A minibinder for the Mycetocola head-tail adaptor protein

The target is the head-tail adaptor protein from Mycetocola, possibly a single domain of it: MTRRVSETADWFRFVSGGEDPHGQPIGSFAPAAPLPVLAVEEMTSTQPRTPGHDRLIRTATVYVPADSELSVHDRVSLRGRTYAVESEPRSWWHPSMGPMGMVVDLRHVQG

The starting design is a 92-residue minibinder: GKKERQKEIRELISLLEHVAKNAANAQEALALVKFFIREFGYSKDPKVQRLARRLMRIVKRAVKRIKKKGRHPTMKDMKRLIKELVKVLKAQ

Co-folded model of the target and the binder:
């Protein structure tokens, strides 16, 4: 299941300490670990224009090996930006070739 | 030879059609389309290498055209693009 790695990102595993009163996760991040990245597509968009402010939203979609252990709330540092894993990583399967990798949606985080 | 080239072409067609059916959004579809074309282009067959470059050029021009209109590709755009790529592949 080895595919040509395009680049290596830094993966910061989220270590849960529970939730705050509003249901938001509380925790910390483990030290960086290498994450092989097979493909990456970055996108910058503007949110709806409201009086006074245009807001830039940066997202990325990464394709990673099938055995990658990313989960929601983890962070990934890629191409000079830190992203949060926005949703549950999705296995990408092909009917005749089987499991091929995982697709992970990322959203840029400030700071 | 030609037999091996046709196998590589059929595999790429299958992968691209699967992306069109199963990608959750256009950004995912575009990432996967570019990846599979790139992997296809690592073939030892010079005709496949040239075909991969042609396919990638089609992708990049289509995305650039959409972005010149001030927006990002949609899944409808990606499905149309994949259909075009498959048509080129089947003509080989």
């Amino acid at each position: 299941m080895t595919r040509r790695v395009s680049e290596t990102a830094d993966w910061f595993r989220f270590v849960s300490g529970g939730e705050d009163p509003h249901g938001q996760p509380i925790g910390s991040f483990a030290p960086a670990a290498p994450l092989p990245v097979l493909a990456v597509e970055e996108m910058t968009s503007t949110q709806p224009r409201t009086p006074g402010h245009d807001r830039l939203i940066r997202t990325a979609t990464v394709y990673v090996p099938a055995d990658s252990e990313l989960s929601v709330h983890d962070r990934v540092s890629l191409r000079g930006r830190t992203y949060a894993v926005e949703s549950e990583p999705r296995s990408w399967w092909h009917p005749s070739m089987g499991p091929m990798g995982m697709v992970v949606d990322l959203r840029h985080v400030q700071g | 030879g030609k037999k091996e080239r046709q196998k590589e072409i059929r595999e790429l067609i299958s992968l691209l059609e699967h992306v069109a059916k199963n990608a959750a959004n256009a950004q995912e579809a575009l990432a996967l389309v570019k990846f599979f074309i790139r992997e296809f282009g690592y073939s030892k067959d010079p005709k496949v290498q040239r075909l991969a470059r042609r396919l990638m050029r089609i992708v990049k021009r289509a995305v650039k055209r959409i972005k010149k209109k001030g927006r990002h590709p949609t899944m409808k755009d990606m499905k149309r693009l994949i259909k075009e790529l498959v048509k080129v592949l089947k003509a080989q």

The site is built mostly from strands. Target residues Leu38 to Ser45 and Thr59 to Tyr63, together with Arg90 and Val103, face the binder's second helix. The first helix lies against the target's Trp92, His94, Pro95, Met97 and Met100, and a binder loop reaches target Met43 and Thr44. Every binding verdict here comes from a prediction, and the structures too are computed, not measured.

The first step is p.Phe35Trp, in the second helix, where phenylalanine rests against target Arg3, Leu38, Ala39 and Tyr63. The replacement is predicted to weaken binding, so the starting design remains the parent sequence, the one on which each new step is built. Tryptophan keeps those neighbors and adds target Met100. The contacts do not explain the loss, though the larger ring may fit less comfortably.

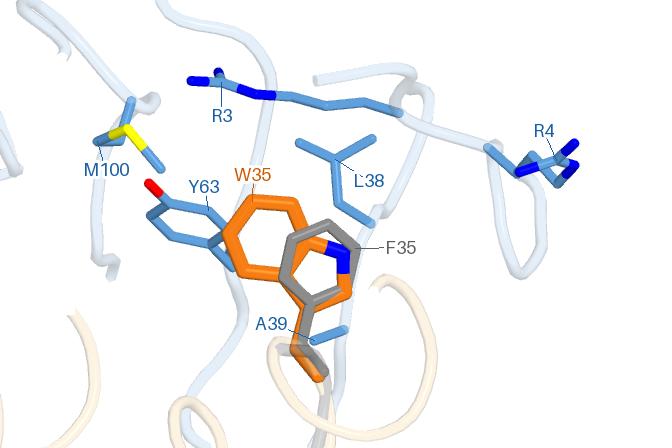
The p.Phe35Trp replacement, with the old side chain in gray, the new one in orange, and target residues including Leu38, Tyr63 and Met100 in blue. These views use one predicted model apiece and draw its polar contacts as dashes; a bond that most other predictions lack is treated as absent in the text.

In the first helix, p.Leu15Asn changes a leucine that lies against target His94, Met97 and Met100. This is predicted to be neutral and is not kept. Asparagine only grazes those residues, while target Trp92 gains a contact with binder Asn22 and loses one with binder Phe36. Either the leucine contributes little or the rearrangement compensates.

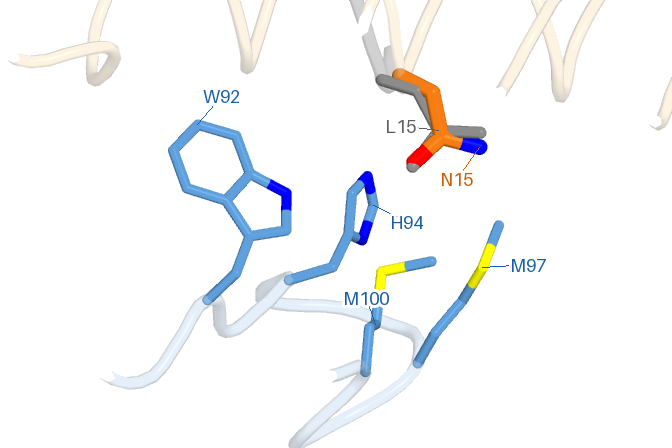
The p.Leu15Asn replacement beside target Trp92, His94, Met97 and Met100.

One turn away, p.Glu11Leu replaces a glutamate that touches target Met97. Predicted affinity hardly moves, and the parent sequence stands. Leucine touches the same methionine, so a more hydrophobic partner seems to offer no advantage here.

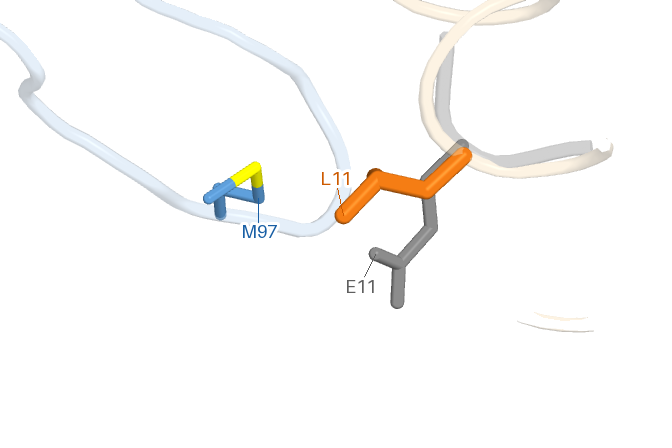
The p.Glu11Leu replacement next to target Met97.

The replacement p.Ser14Asp alters a first-helix serine that hydrogen bonds to target His94. The variant ranks about level with the parent sequence and is set aside. Aspartate loses the bond and only brushes the histidine, which suggests that the bond is dispensable.

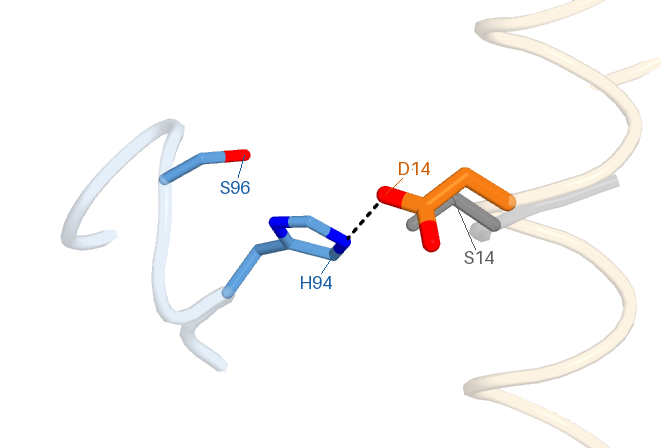
The p.Ser14Asp replacement with target His94 and Ser96.

In the binder loop, p.His72Asn changes a histidine that sits against target Met43 and hydrogen bonds to the backbone of target Thr44. Predicted affinity rises, and Asn72 enters the parent sequence. Asparagine preserves both interactions, while binder Gln27 gains packing against target Thr59 and a hydrogen bond to the backbone of target Ala60. The smaller loop residue may let the nearby second helix settle more closely onto the strands.

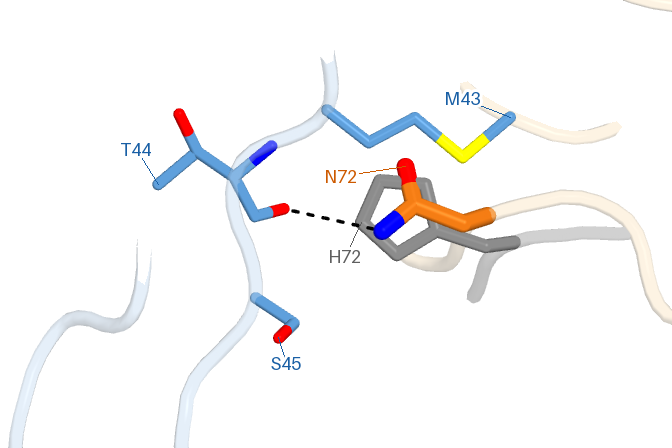
The p.His72Asn replacement alongside target Met43, Thr44 and Ser45.

Next is p.Ala31Met, in the second helix, where alanine makes only glancing contact with target Ala39, Glu41 and Thr61. The replacement is computed to be favorable and joins Asn72 in the parent sequence. Methionine lies across target Ala39, Val40, Glu41, Thr61, Val62, Tyr63 and Val103. Binder Gln27 gives up its newly gained contacts and its packing against target Ala60. The long, flexible side chain probably fills space that alanine leaves empty, burying enough nonpolar surface to outweigh those losses.

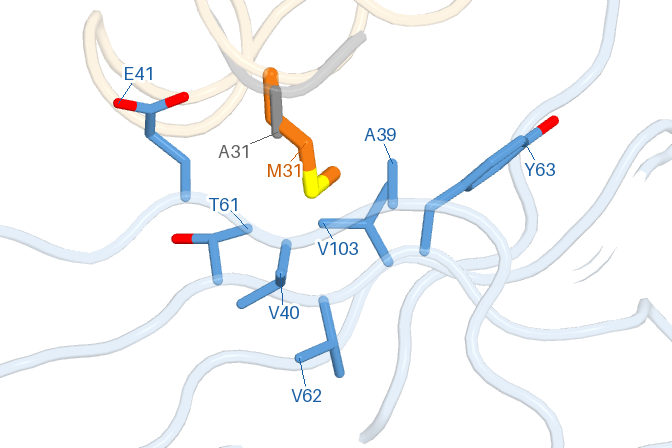
The p.Ala31Met replacement among target Ala39 to Glu41, Thr61 to Tyr63, and Val103.

At the same position, p.Met31Tyr puts an aromatic ring in place of the methionine that spans those strands. The variant ranks far lower, and Met31 stays. No reliable placement of the binder emerges, so there are no new contacts to inspect. A plausible inference is that a broad, rigid ring cannot fit a space to which methionine can adapt.

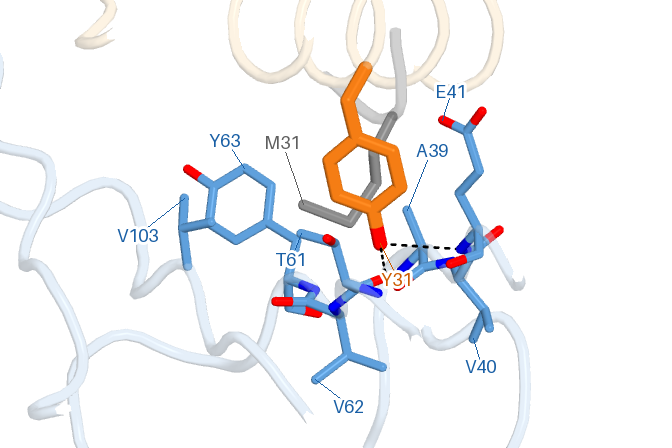
The p.Met31Tyr replacement, with target residues including Ala39, Glu41, Thr61 and Tyr63.

Farther along the second helix, p.Tyr42Glu replaces a tyrosine that leans on target Arg4. Predicted binding is essentially unchanged, and tyrosine is retained. Glutamate keeps the contact and adds a salt bridge to Arg4, while binder Glu39 forms another with target Arg3. These ion pairs involve a target loop and may do little more than repay the cost of displacing water from the charges.

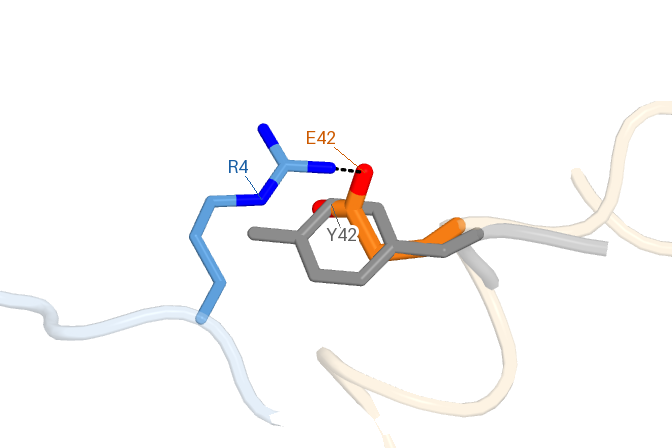
The p.Tyr42Glu replacement beside target Arg4.

The step p.Gln27Lys concerns a second-helix glutamine that lies against target Glu41, Met43 and Thr61, hydrogen bonding to the backbones of Glu41 and Thr59 and to the Thr59 side chain. Predicted affinity falls sharply, and the replacement is dropped. Lysine keeps the packing and the side-chain bond, and also touches target Ala60, but the backbone bonds disappear, as does the bond from binder Asn72 to target Thr44. An amide can both donate and accept hydrogen bonds, whereas lysine's amine only donates, which may make it a poor partner for this stretch of backbone.

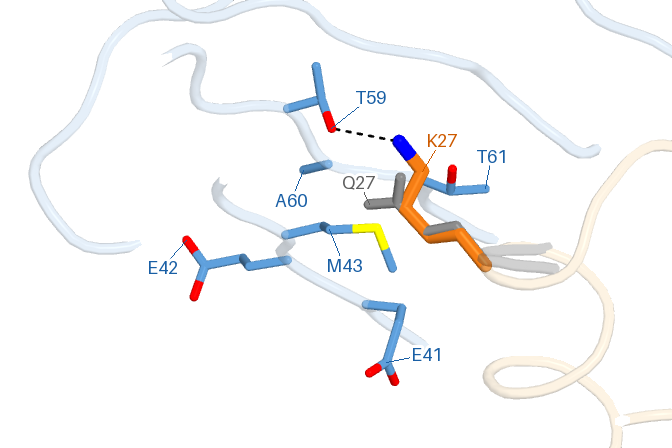
The p.Gln27Lys replacement with target Glu41 to Met43 and Thr59 to Thr61.

With p.Leu32Glu, a charge replaces a second-helix leucine that contacts target Tyr63 and Trp92. The change is predicted to be neutral, leaving the parent sequence as it is. Glutamate loses Tyr63 but stays against Trp92 and hydrogen bonds to it, and binder Leu15 takes over from binder Val19 in touching that ring. The polar interaction may offset the lost hydrophobic contact.

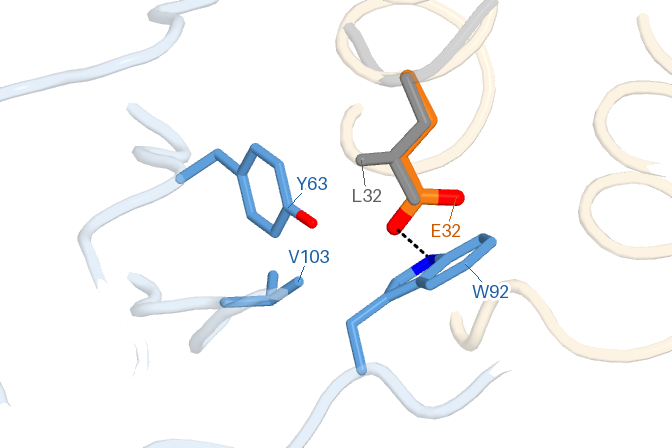
The p.Leu32Glu replacement near target Tyr63, Trp92 and Val103.

In the parent sequence, Arg38 of the binder's second helix hydrogen bonds to the backbone of target Leu38, and p.Arg38Lys exchanges it for another basic residue. The two sequences rank about equally, so arginine stays. Lysine makes no lasting contact with the target, implying that this hydrogen bond is worth little by itself.

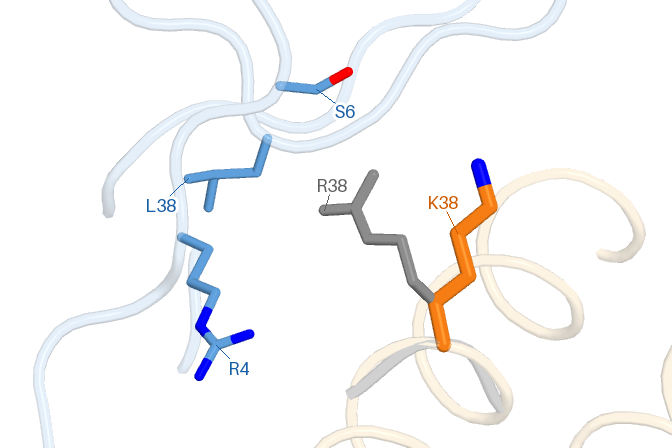
The p.Arg38Lys replacement with target Arg4, Ser6 and Leu38.

Then p.Arg38Leu swaps that same backbone-bonded arginine for a branched hydrophobic residue. This is computed to be strongly unfavorable and is not carried forward. Leucine contacts a different patch, target Ala39, Val40 and Glu41. Because lysine also loses the hydrogen bond without penalty, the likelier causes are the missing positive charge or a leucine that draws the binder into a poorer position.

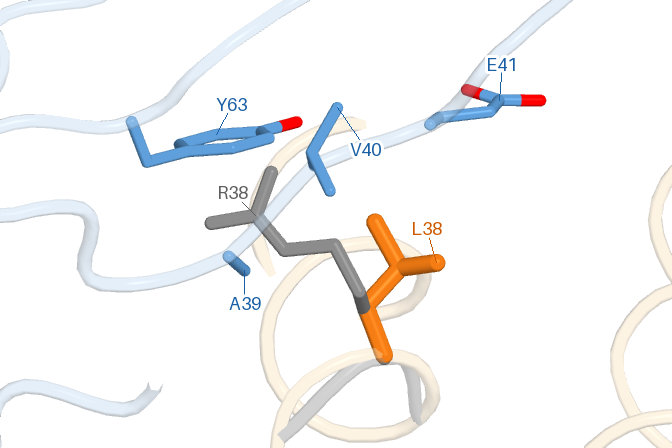
The p.Arg38Leu replacement, with the old binder overlaid on the new pose, near target Ala39, Val40, Glu41 and Tyr63.

The replacement p.Phe36Trp enlarges a second-helix ring that meets target Trp92 and Met100. Predicted affinity holds steady, and phenylalanine remains. Tryptophan has the same partners, so there appears to be room for extra bulk but no reward for it.

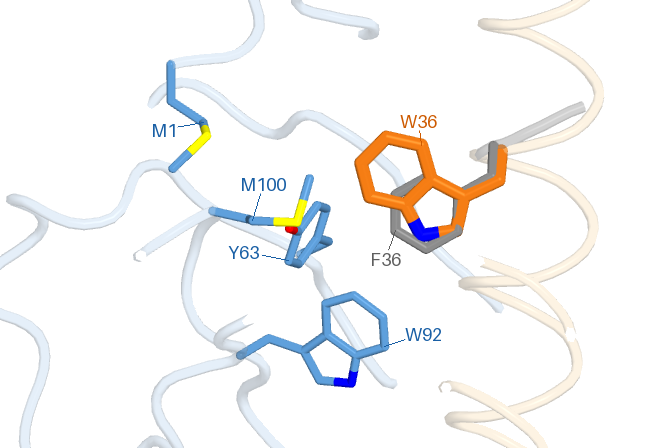
The p.Phe36Trp replacement with target residues including Tyr63, Trp92 and Met100.

Also in the second helix, p.Glu28Tyr changes a glutamate that forms a salt bridge with target Arg90 and touches target Val103. The replacement is predicted to be highly deleterious and is discarded. Tyrosine lies against target Arg90, Trp92 and Val103, but the salt bridge is gone. Charge pairing probably matters more here than added packing, although the ring's bulk could also contribute.

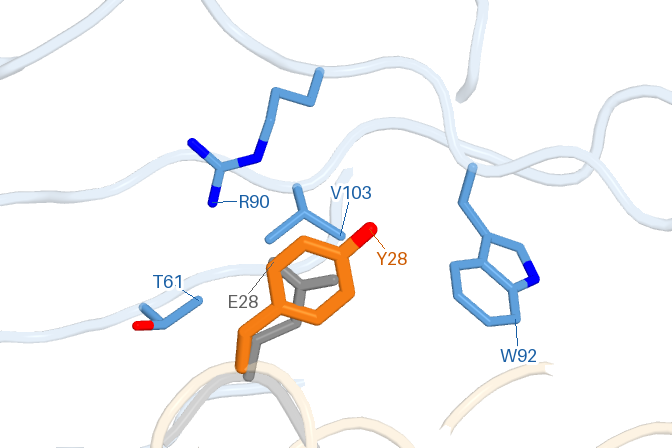
The p.Glu28Tyr replacement among target Thr61, Arg90, Trp92 and Val103.

Back in the first helix, p.Glu11Pro replaces the glutamate resting on target Met97. The computed effect is negligible, and the parent sequence is unchanged. Proline scarcely reaches the methionine. Since proline also tends to disturb helices, the interface seems to depend little on the exact structure here.

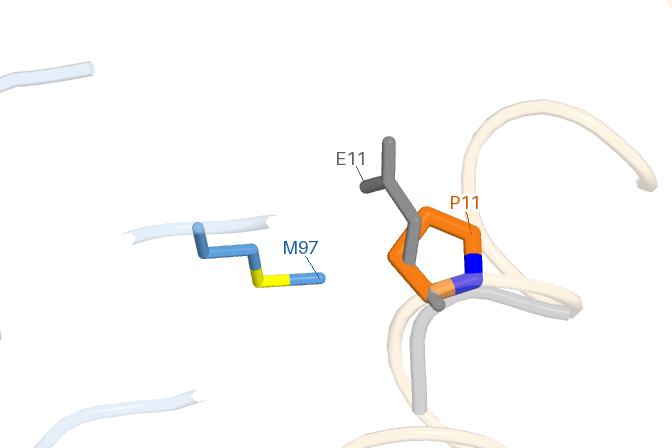
The p.Glu11Pro replacement near target Met97.

The step p.Glu11Met gives target Met97 a flexible, nonpolar neighbor in place of that same glutamate. It is predicted to be neutral and is not adopted. Methionine maintains the contact, and elsewhere binder Glu39 gains a hydrogen bond to the backbone of target Arg3. Taken with leucine and proline, this suggests that position 11 is largely indifferent to side-chain chemistry.

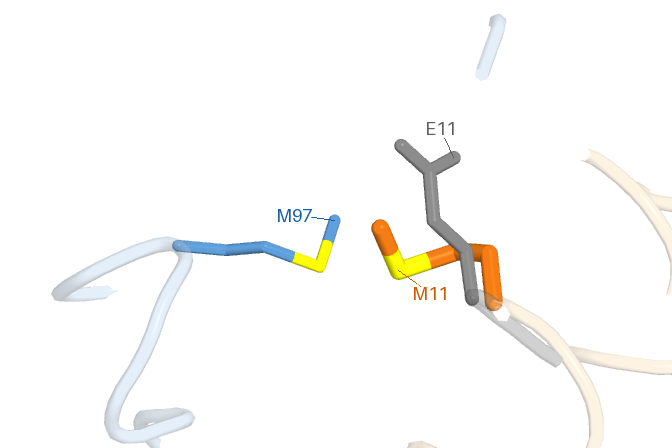
The p.Glu11Met replacement beside target Met97.

With p.Gln27Arg, arginine replaces the second-helix glutamine that bonds to the backbones of target Glu41 and Thr59. The change is predicted to weaken binding, so glutamine stays. Arginine still contacts target Glu41, Met43 and Thr61, and it hydrogen bonds to the Thr59 and Thr61 side chains. As with lysine, however, the backbone bonds vanish, along with the bond from binder Asn72 to target Thr44. Binder Leu15 also loses touch with target Met100. The losses shared with lysine suggest that a long, positive side chain disrupts this polar network, and the bond to Thr61 may be why arginine suffers less.

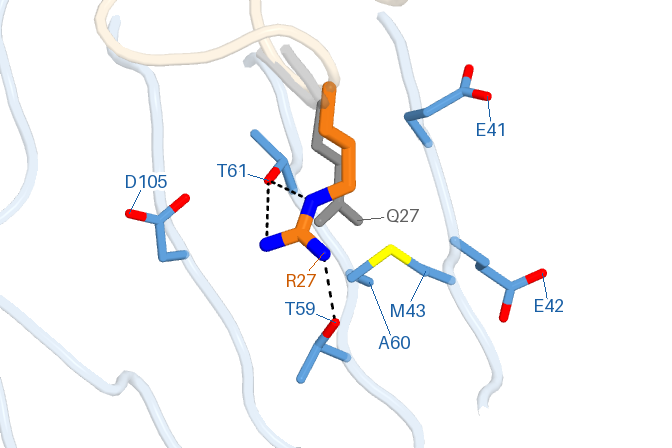
The p.Gln27Arg replacement with target residues including Glu41, Met43, Thr59 and Thr61.

The best design carries p.Ala31Met and p.His72Asn. It ranks far higher than the starting design, and its interface is predicted with confidence.

Its sequence is: GKKERQKEIRELISLLEHVAKNAANAQEALMLVKFFIREFGYSKDPKVQRLARRLMRIVKRAVKRIKKKGRNPTMKDMKRLIKELVKVLKAQ

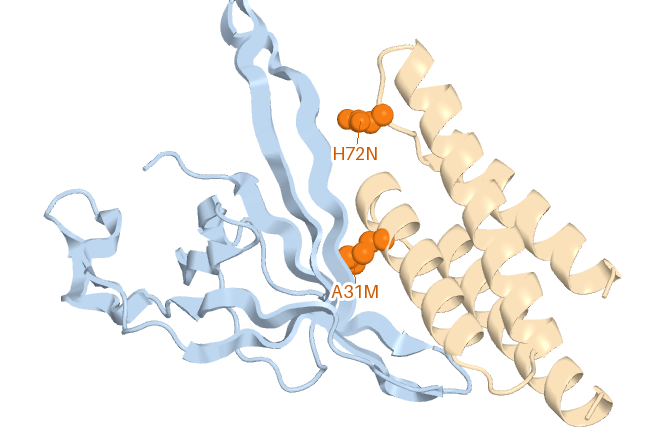
The whole final complex, with the target in pale blue, the binder in pale orange, and the side chains that differ from the start as orange spheres.

Against this target, the predictions favor a binder anchored by its second helix. At binder position 31 they favor a long, flexible, nonpolar side chain that spreads over the strands around target Ala39, Thr61 and Tyr63, with methionine ahead of alanine and far ahead of tyrosine. Around it they favor glutamine at 27 for bonding to the target backbone, glutamate at 28 opposite target Arg90, phenylalanine at 35, and a basic residue at 38. In the loop, asparagine is preferred to histidine at 72. Binder positions 11, 14, 15, 32, 36 and 42 tolerate the replacements tried, without a predicted gain. The choices to avoid, according to the predictions, are lysine or arginine at 27, tyrosine at 28 or 31, tryptophan at 35 and leucine at 38, even though several of these touch more of the target than the residues they replace.